Side-chain replacements in a nanobody against a malectin-like domain

The target is a malectin-like domain-containing protein from the Brassicaceae, and the sequence used here may represent a single domain of it. The site of interest consists of strands and adjoining loops, which offer hydrophobic side chains, backbone groups available for hydrogen bonding and a few charges.

Target sequence: MAVSPLIKFFCLINAKTAMIPTNASQTLNLDWILNNITAQSYIYMHFAEIQNLEANQIREFNITYNGGLLWYDFFRPSKLSTTIIYNPRAVSSPDGKFNFTFTVTGNSSLPPLINGLEIYSLGFFTA

Starting nanobody (VHH) sequence: QVQLQESGGGLVQAGDSLRLSCTTSGSSFRLAYMGWFRQAPGEEREFGASITHEGSTNYADSVKGRFTISRDNAKNTVYLQMNSLKAEDTAVYYCAADTFLSTDFTTDANYWGQGTQVTVSS

Computed backbone of the complex, before any changes:
């Protein structure tokens, strides 16, 4: 099947830096709205550990979206390489809104992080 | 990681009923879709039925009116009630799930069970 996607890029954060929560909540939130509420998207989240962890430090968090739907759980970023978590099949939201929440697990001593975000919106054509 | 476990398969006579169960474990969060696919010997896996996290159902034409999918969120379990079984319903039935609000669950899924055999004899 051939499709003619409309590709939209958001600012990509370099793997040596990361967005982390600015408060003590241990929760990171990312939100966006697509102009076309029927648009399908692919969401690529890039993760890498940016610090050398001490033996007693664990960074582990769950990724949920749109009111508690699971995206990925019990994730630990690797220092050795960037991990990309993405949807293998296009997603859409009834109101065009995506609300992602990154919440530490009970094992975690460190807050969540994300190093990069790419969002590809499929265009108005399908094959 | 999400794990799916099917149960309830077996050997039955044409016209009989069976109820399949699929229990989800490994996550405390809700999944966007759960459903059933089936694969007869020598054929490709085909969509049977699905149910969304909000309870909306979808059925393949070949099973519509005979099969009913339902969900018990408290038990993290999805059921497929199969009535008026026919020989052509003989297949391995796979529980499937997807975390994504995908527009096309009828062709593929992220998580699959091991399958349970349903055999309908005449």
């Amino acid at each position: 099947m051939a499709v003619s996607p409309l590709i939209k890029f958001f600012c990509l954060i370099n793997a040596k830096t990361a967005m982390i929560p600015t408060n003590a909540s241990q929760t990171l939130n990312l939100d966006w709205i697509l102009n076309n509420i029927t648009a399908q998207s692919y969401i690529y989240m890039h993760f890498a550990e940016i610090q050398n962890l001490e033996a007693n430090q664990i960074r582990e968090f769950n990724i949920t979206y749109n009111g508690g739907l699971l995206w990925y759980d019990f994730f630990r970023p690797s220092k050795l390489s960037t991990t990309i978590i993405y949807n293998p099949r296009a997603v859409s939201s009834p109101d065009g809104k995506f609300n992602f929440t990154f919440t530490v697990t009970g094992n975690s001593s460190l807050p969540p992080l994300i190093n990069g975000l790419e969002i590809y919106s499929l265009g108005f054509f399908t094959a | 990681q999400v794990q799916l476990q099917e149960s309830g398969g077996g050997l039955v006579q044409a016209g009989d009923s069976l109820r399949l169960s699929c229990t989800t474990s490994g996550s405390s969060f809700r999944l966007a879709y759960m459903g059933w696919f089936r694969q007869a010997p020598g054929e490709e896996r085909e969509f049977g039925a699905s149910i969304t996290h909000e309870g909306s159902t979808n059925y393949a034409d070949s099973v519509k009116g005979r099969f009913t999918i339902s969900r018990d969120n408290a038990k993290n379990t999805v059921y497929l009630q199969m009535n008026s079984l026919k020989a052509e319903d003989t297949a391995v039935y796979y529980c499937a799930a997807d975390t994504f609000l995908s527009t096309d669950f009828t062709t593929d899924a992220n998580y699959w069970g091991q399958g349970t055999q349903v055999t309908v004899s005449s």

Residues are numbered sequentially along each chain, without an antibody numbering scheme. All structures and effects on binding are computed, and should be read as plausible estimates rather than measurements.

In the starting design, the binder's first recognition loop, CDR1, lays F29 against target N62, T64 and L70 and pairs the backbone of R30 with that of target L70. H53 in CDR2 rests on target L69. From CDR3, F100 lies against target W71, N87, P88 and V91, T99 and L101 hydrogen-bond with target Y65, and D98 forms a salt bridge with target R89. Each trial makes replacements in the binder and is compared with the best design so far.

The first trial, T99V+L101M+F105W+D108K, is predicted to destabilize the complex. Binder T99 and L101 originally cover target Y65, L69 and L70, but the variant cannot be placed reliably, so its contacts are unknown. Valine removes a hydroxyl, methionine adds flexibility and lysine brings a positive charge near target R89, any of which could contribute.

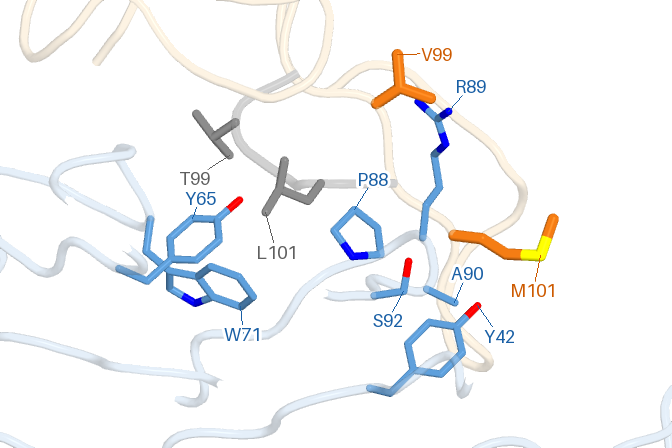
L101M and T99V laid onto the earlier pose near target Y65, W71 and S92, with old side chains gray, new ones orange and target residues blue. Here and below, any dashes link polar atoms that lie close in one sampled model; some don't hold up in repeat predictions, and the text doesn't count them.

With F29N+T99L, the second trial, predicted affinity falls. No dependable pose emerges. Asparagine is probably a poor substitute for the ring that spans target N62, T64 and L70, while leucine may crowd the spot where binder T99 meets target L70.

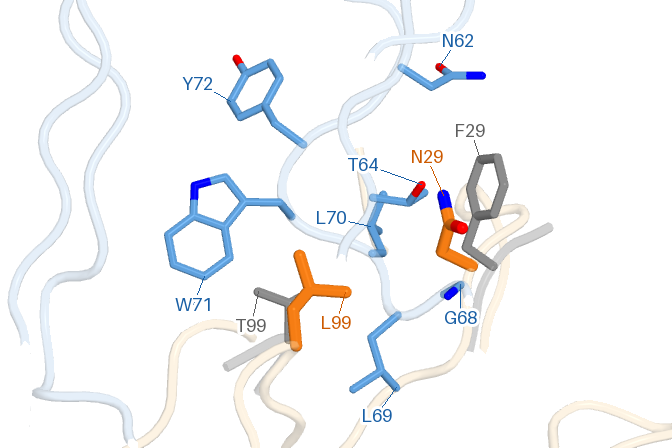
F29N and T99L laid onto the earlier pose near target N62, T64 and L70.

The third trial introduces F29G+L101Y+A109L+N110D, and computed binding goes down. Glycine removes the side chain at binder position 29, and tyrosine puts a bulky ring where leucine fits against target Y65 and L69. Binder A109 and N110 only graze the target, but with the new pose uncertain, their part cannot be excluded.

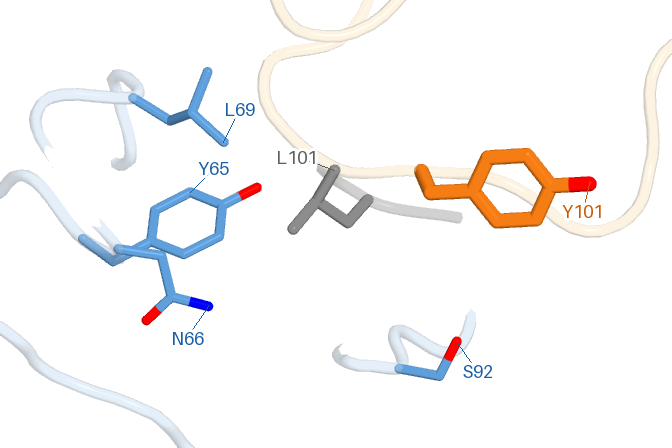
L101Y laid onto the earlier pose beside target Y65, L69 and S92.

In the fourth trial, D104E+D108E, predicted affinity rises sharply. Both aspartates only brush target R89. Glutamate keeps the charge and adds a methylene group, and binder E108 now lies against that arginine and makes a backbone hydrogen bond with it, whereas E104 has no persistent contact. Binder R30 also gains a backbone pairing with target G68, while binder S27 loses its hydrogen bond to target D73. The contacts point to the longer reach of E108, although neither replacement is tested alone. Both are carried forward in the best design so far.

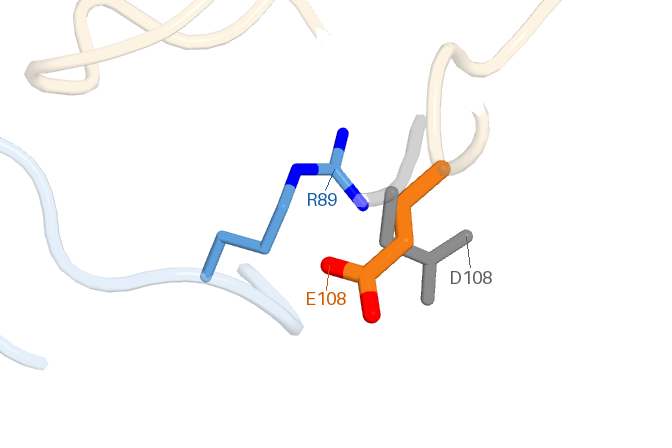
D108E beside target R89.

The fifth trial, F29S+L31F+A32P+T99S, is predicted to be severely damaging. Binder F29, L31 and T99 all rest on target L70 beforehand, and the variant has no reliable placement. The two serines offer less nonpolar surface to that leucine, and proline may distort CDR1, but the separate effects cannot be told apart.

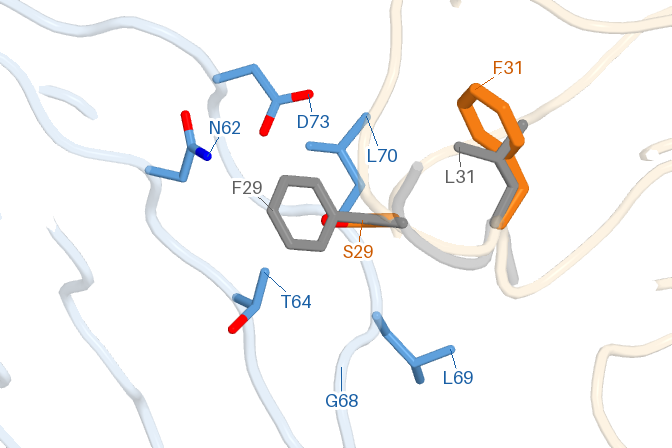
F29S and L31F near target N62, T64 and L70.

For the sixth trial, H53D+F100W, computed binding stays about level. Binder D53 rests on target L69 as histidine does. W100 keeps target W71 and V91, but trades target N87 and P88 for contact with R89 and a hydrogen bond to its backbone. As the pose shifts, binder R30, Y33 and L101 gain contacts with target L69, R89 and W71 respectively, while the D98 salt bridge and the hydrogen bonds to target Y65 disappear. Gains and losses appear to cancel, and the pair is not retained.

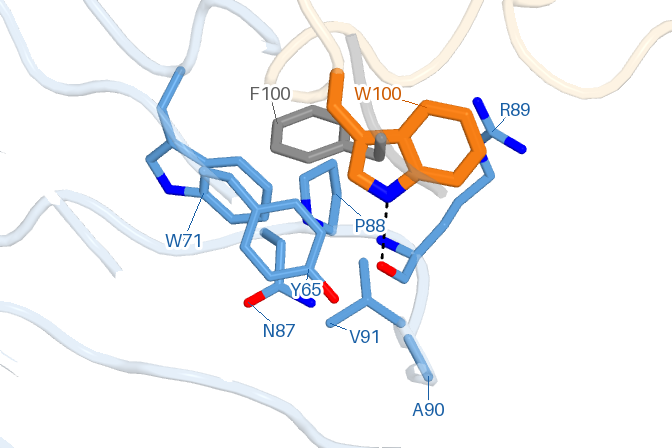
F100W among target W71, R89 and V91.

The seventh trial makes F100W+E108D, and predicted affinity falls. Here tryptophan touches the same target residues as phenylalanine, and binder R30 gains contact with target L69. Binder D108 keeps the backbone hydrogen bond to target R89 but no longer lies against it. This fits a preference for the longer acid, although tryptophan may share responsibility.

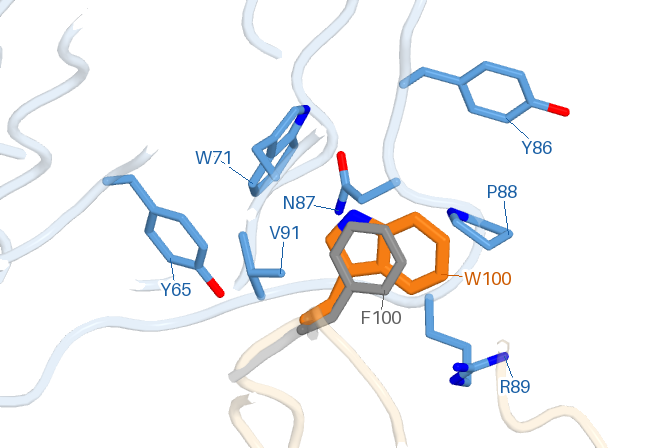
F100W among target W71, N87, P88 and V91.

G26N+D98Y+T99I+F100A, the eighth trial, is predicted to destabilize the complex greatly. The nanobody adopts a different pose, with N26 making no lasting contact. Binder Y98 cannot form the salt bridge to target R89, and I99 loses the bond to target Y65 and only skims target L70 and W71. Binder A100 touches target W71 and pairs with its backbone, but gives up the ring's other partners. Much of the CDR3 contact is thus lost, which probably explains the result.

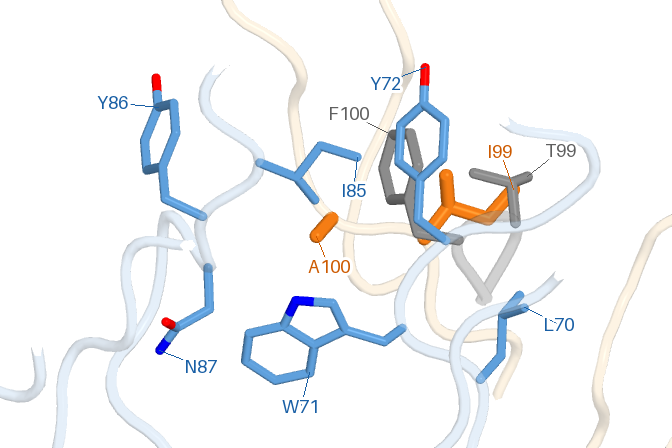
F100A and T99I near target L70, W71 and Y72, with the old binder laid onto the new pose.

In the ninth trial, F29Q+R30F+L101D+N110W, computed binding goes down steeply. The variant's position is unresolved, so the fate of the backbone bonds from binder residue 30 to target G68 and L70 is unknown. Glutamine and aspartate put polar groups at hydrophobic contacts, where shedding their surrounding water is likely to be costly.

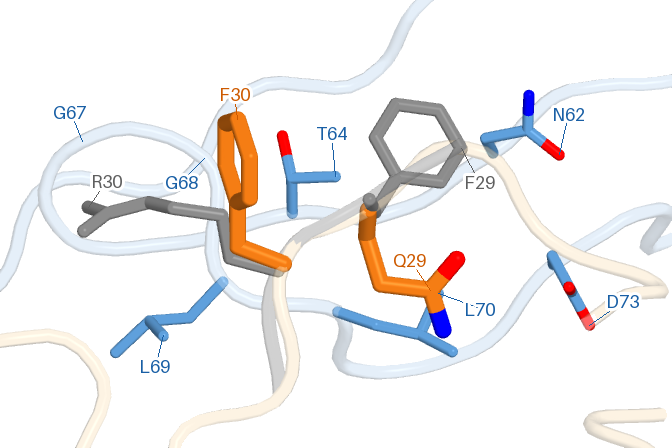
F29Q and R30F laid onto the earlier pose near target T64, G68 and L70.

The tenth trial pairs F29G+S102L, with a large fall in predicted affinity. No trustworthy pose remains. Removing the ring from target N62, T64 and L70 is a plausible cause, but leucine may also be too large where binder S102 lightly touches target A90.

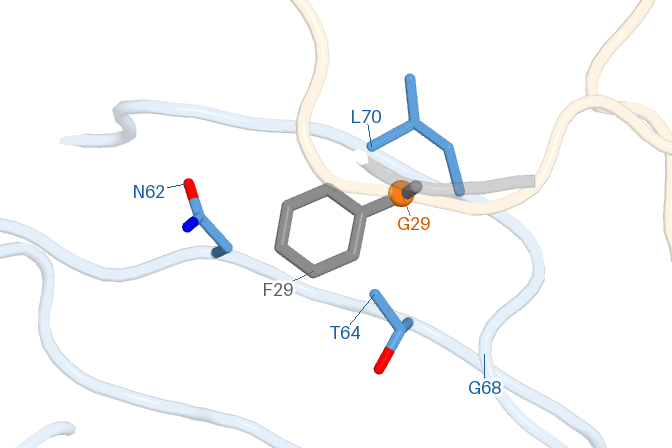
F29G laid onto the earlier pose near target N62, T64 and L70.

The eleventh trial, R30F+S102G, is predicted to be tolerated, with little net change. Binder F30 loses arginine's hydrogen bond to the backbone of target G67, but keeps the backbone pairing with target G68 and L70 and rests on G68 and L69. Binder G102 grazes target S92 instead of A90, and T99 gains a bond to the backbone of target L70. Position 30 probably accepts the exchange because its main hydrogen bonds need no particular side chain. The best design so far is unchanged.

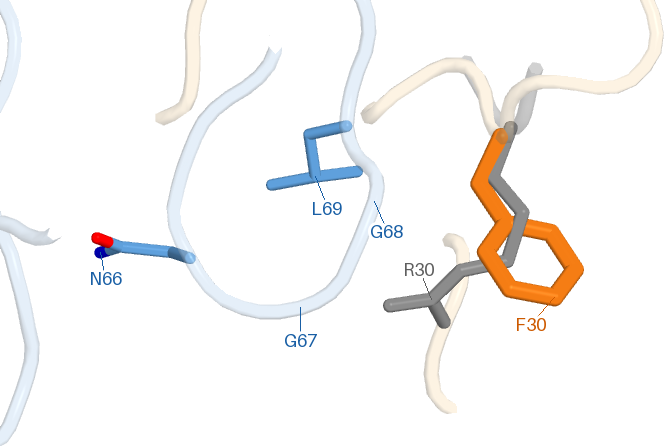
R30F beside target G67, G68 and L69.

With F29I+A32V+F100H+L101F, the twelfth trial, computed binding drops markedly. Binder F29, F100 and L101 normally cover a surface that includes target Y65, L69, L70 and W71, and the variant cannot be placed with confidence. Isoleucine and phenylalanine remain hydrophobic, so shape may matter, though the more polar histidine could also account for the loss.

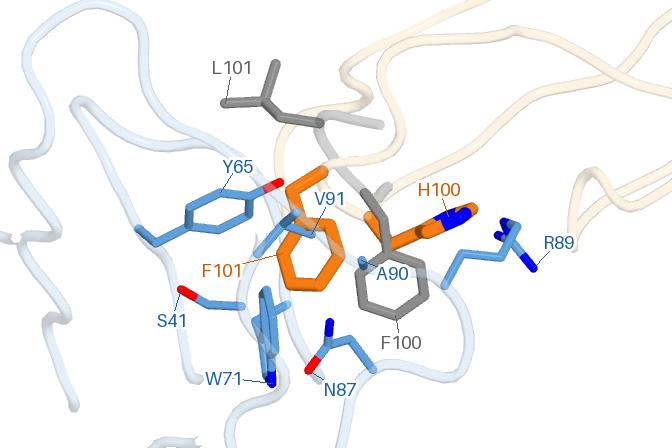
L101F and F100H laid onto the earlier pose near target Y65, W71 and V91.

The thirteenth trial, S27N+S102D, is predicted to be highly damaging. Binder S27 has only glancing contact with target L70 and D73, as does S102 with target A90, yet the variant has no dependable pose. These contacts do not explain so large an effect. One possibility is that the loops need small residues here to keep their shape.

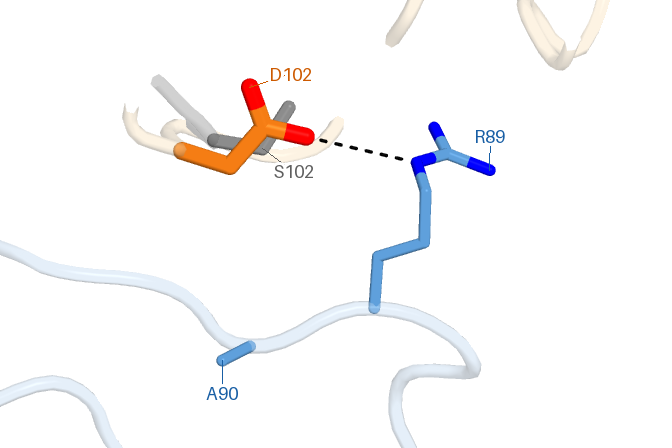
S102D near target R89 and A90.

The fourteenth trial, L31F+H53D+F100W+E104D, is predicted to stabilize the complex. Binder F31 and D53 keep their predecessors' contacts with target L70 and L69, W100 rests on target W71 and V91 without N87 and P88, and D104 brushes target R89. The pose shifts, so that binder R30 gains target L69 and a bond to the backbone of N66, and binder T99 reaches target W71. The D98 salt bridge and the bonds to target Y65 are lost. This variant differs from the sixth only by L31F+E104D, so a broader ring against target L70 may help, but the restored aspartate could too. It becomes the best design so far.

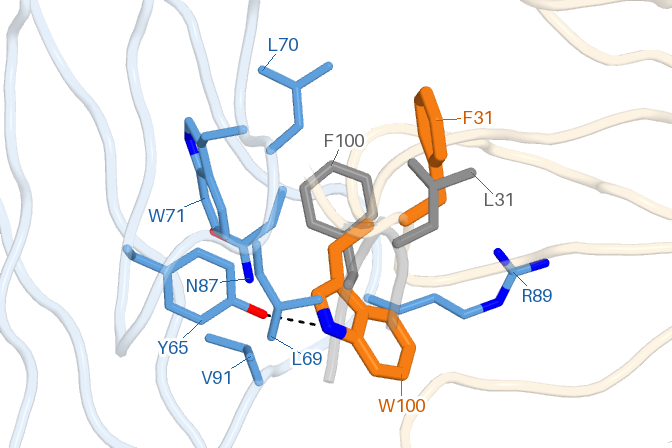
F100W and L31F near target L70, W71 and V91.

In the fifteenth trial, F29R+W100L, predicted affinity falls sharply. The aromatic rings that cover target N62, T64 and L70 on one side and W71 and V91 on the other are both removed, and no reliable pose results. A charged arginine and a smaller leucine presumably cannot supply the same flat surfaces.

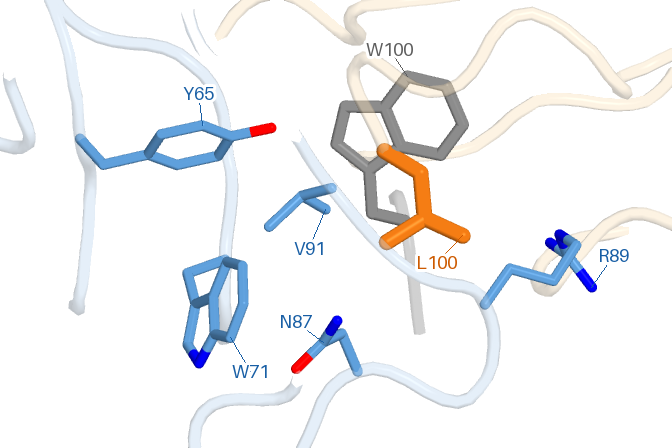
W100L near target W71 and V91.

The best design overall is that of the fourteenth trial. It differs from the start by L31F+H53D+F100W+D108E and has much higher predicted affinity, with an interface modelled at moderate confidence.

Final sequence: QVQLQESGGGLVQAGDSLRLSCTTSGSSFRFAYMGWFRQAPGEEREFGASITDEGSTNYADSVKGRFTISRDNAKNTVYLQMNSLKAEDTAVYYCAADTWLSTDFTTEANYWGQGTQVTVSS

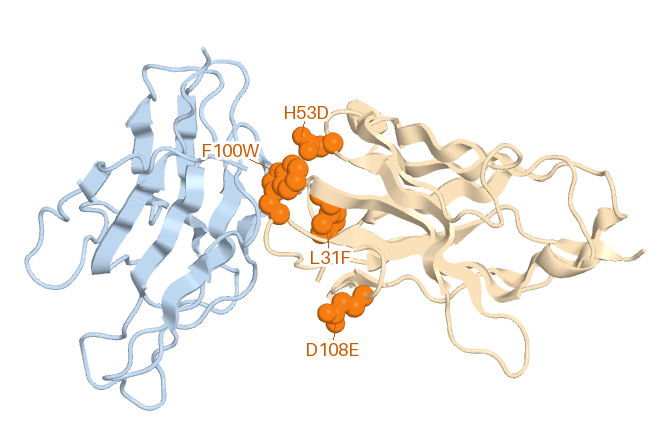
The final complex, with the target pale blue, the binder pale orange and side chains that differ from the start as orange spheres.

The predictions favor a binder that covers target L69, L70 and W71 with hydrophobic side chains while pairing its backbone with target G68 and L70. In CDR1, this means phenylalanine at 29, probably also at 31, and either arginine or phenylalanine at 30. Binder position 53 accepts histidine or aspartate against target L69. In CDR3, they favor T99, phenylalanine or tryptophan at 100 against target W71 and V91, and L101, which finally lies against target W71, Y72 and N87. Glutamate appears preferable at binder position 108. Binder S102 and T103 complete the final interface with backbone hydrogen bonds to target R89, as does Y111 by bonding to target D73, while the D98 salt bridge is dispensable in this pose.

The predictions argue against replacing binder F29, T99 or L101, shrinking the ring at 100, or enlarging the serines at 27 and 102. Every variant with such a change has lower computed binding, although each carries several replacements, so these are recurring patterns rather than isolated effects.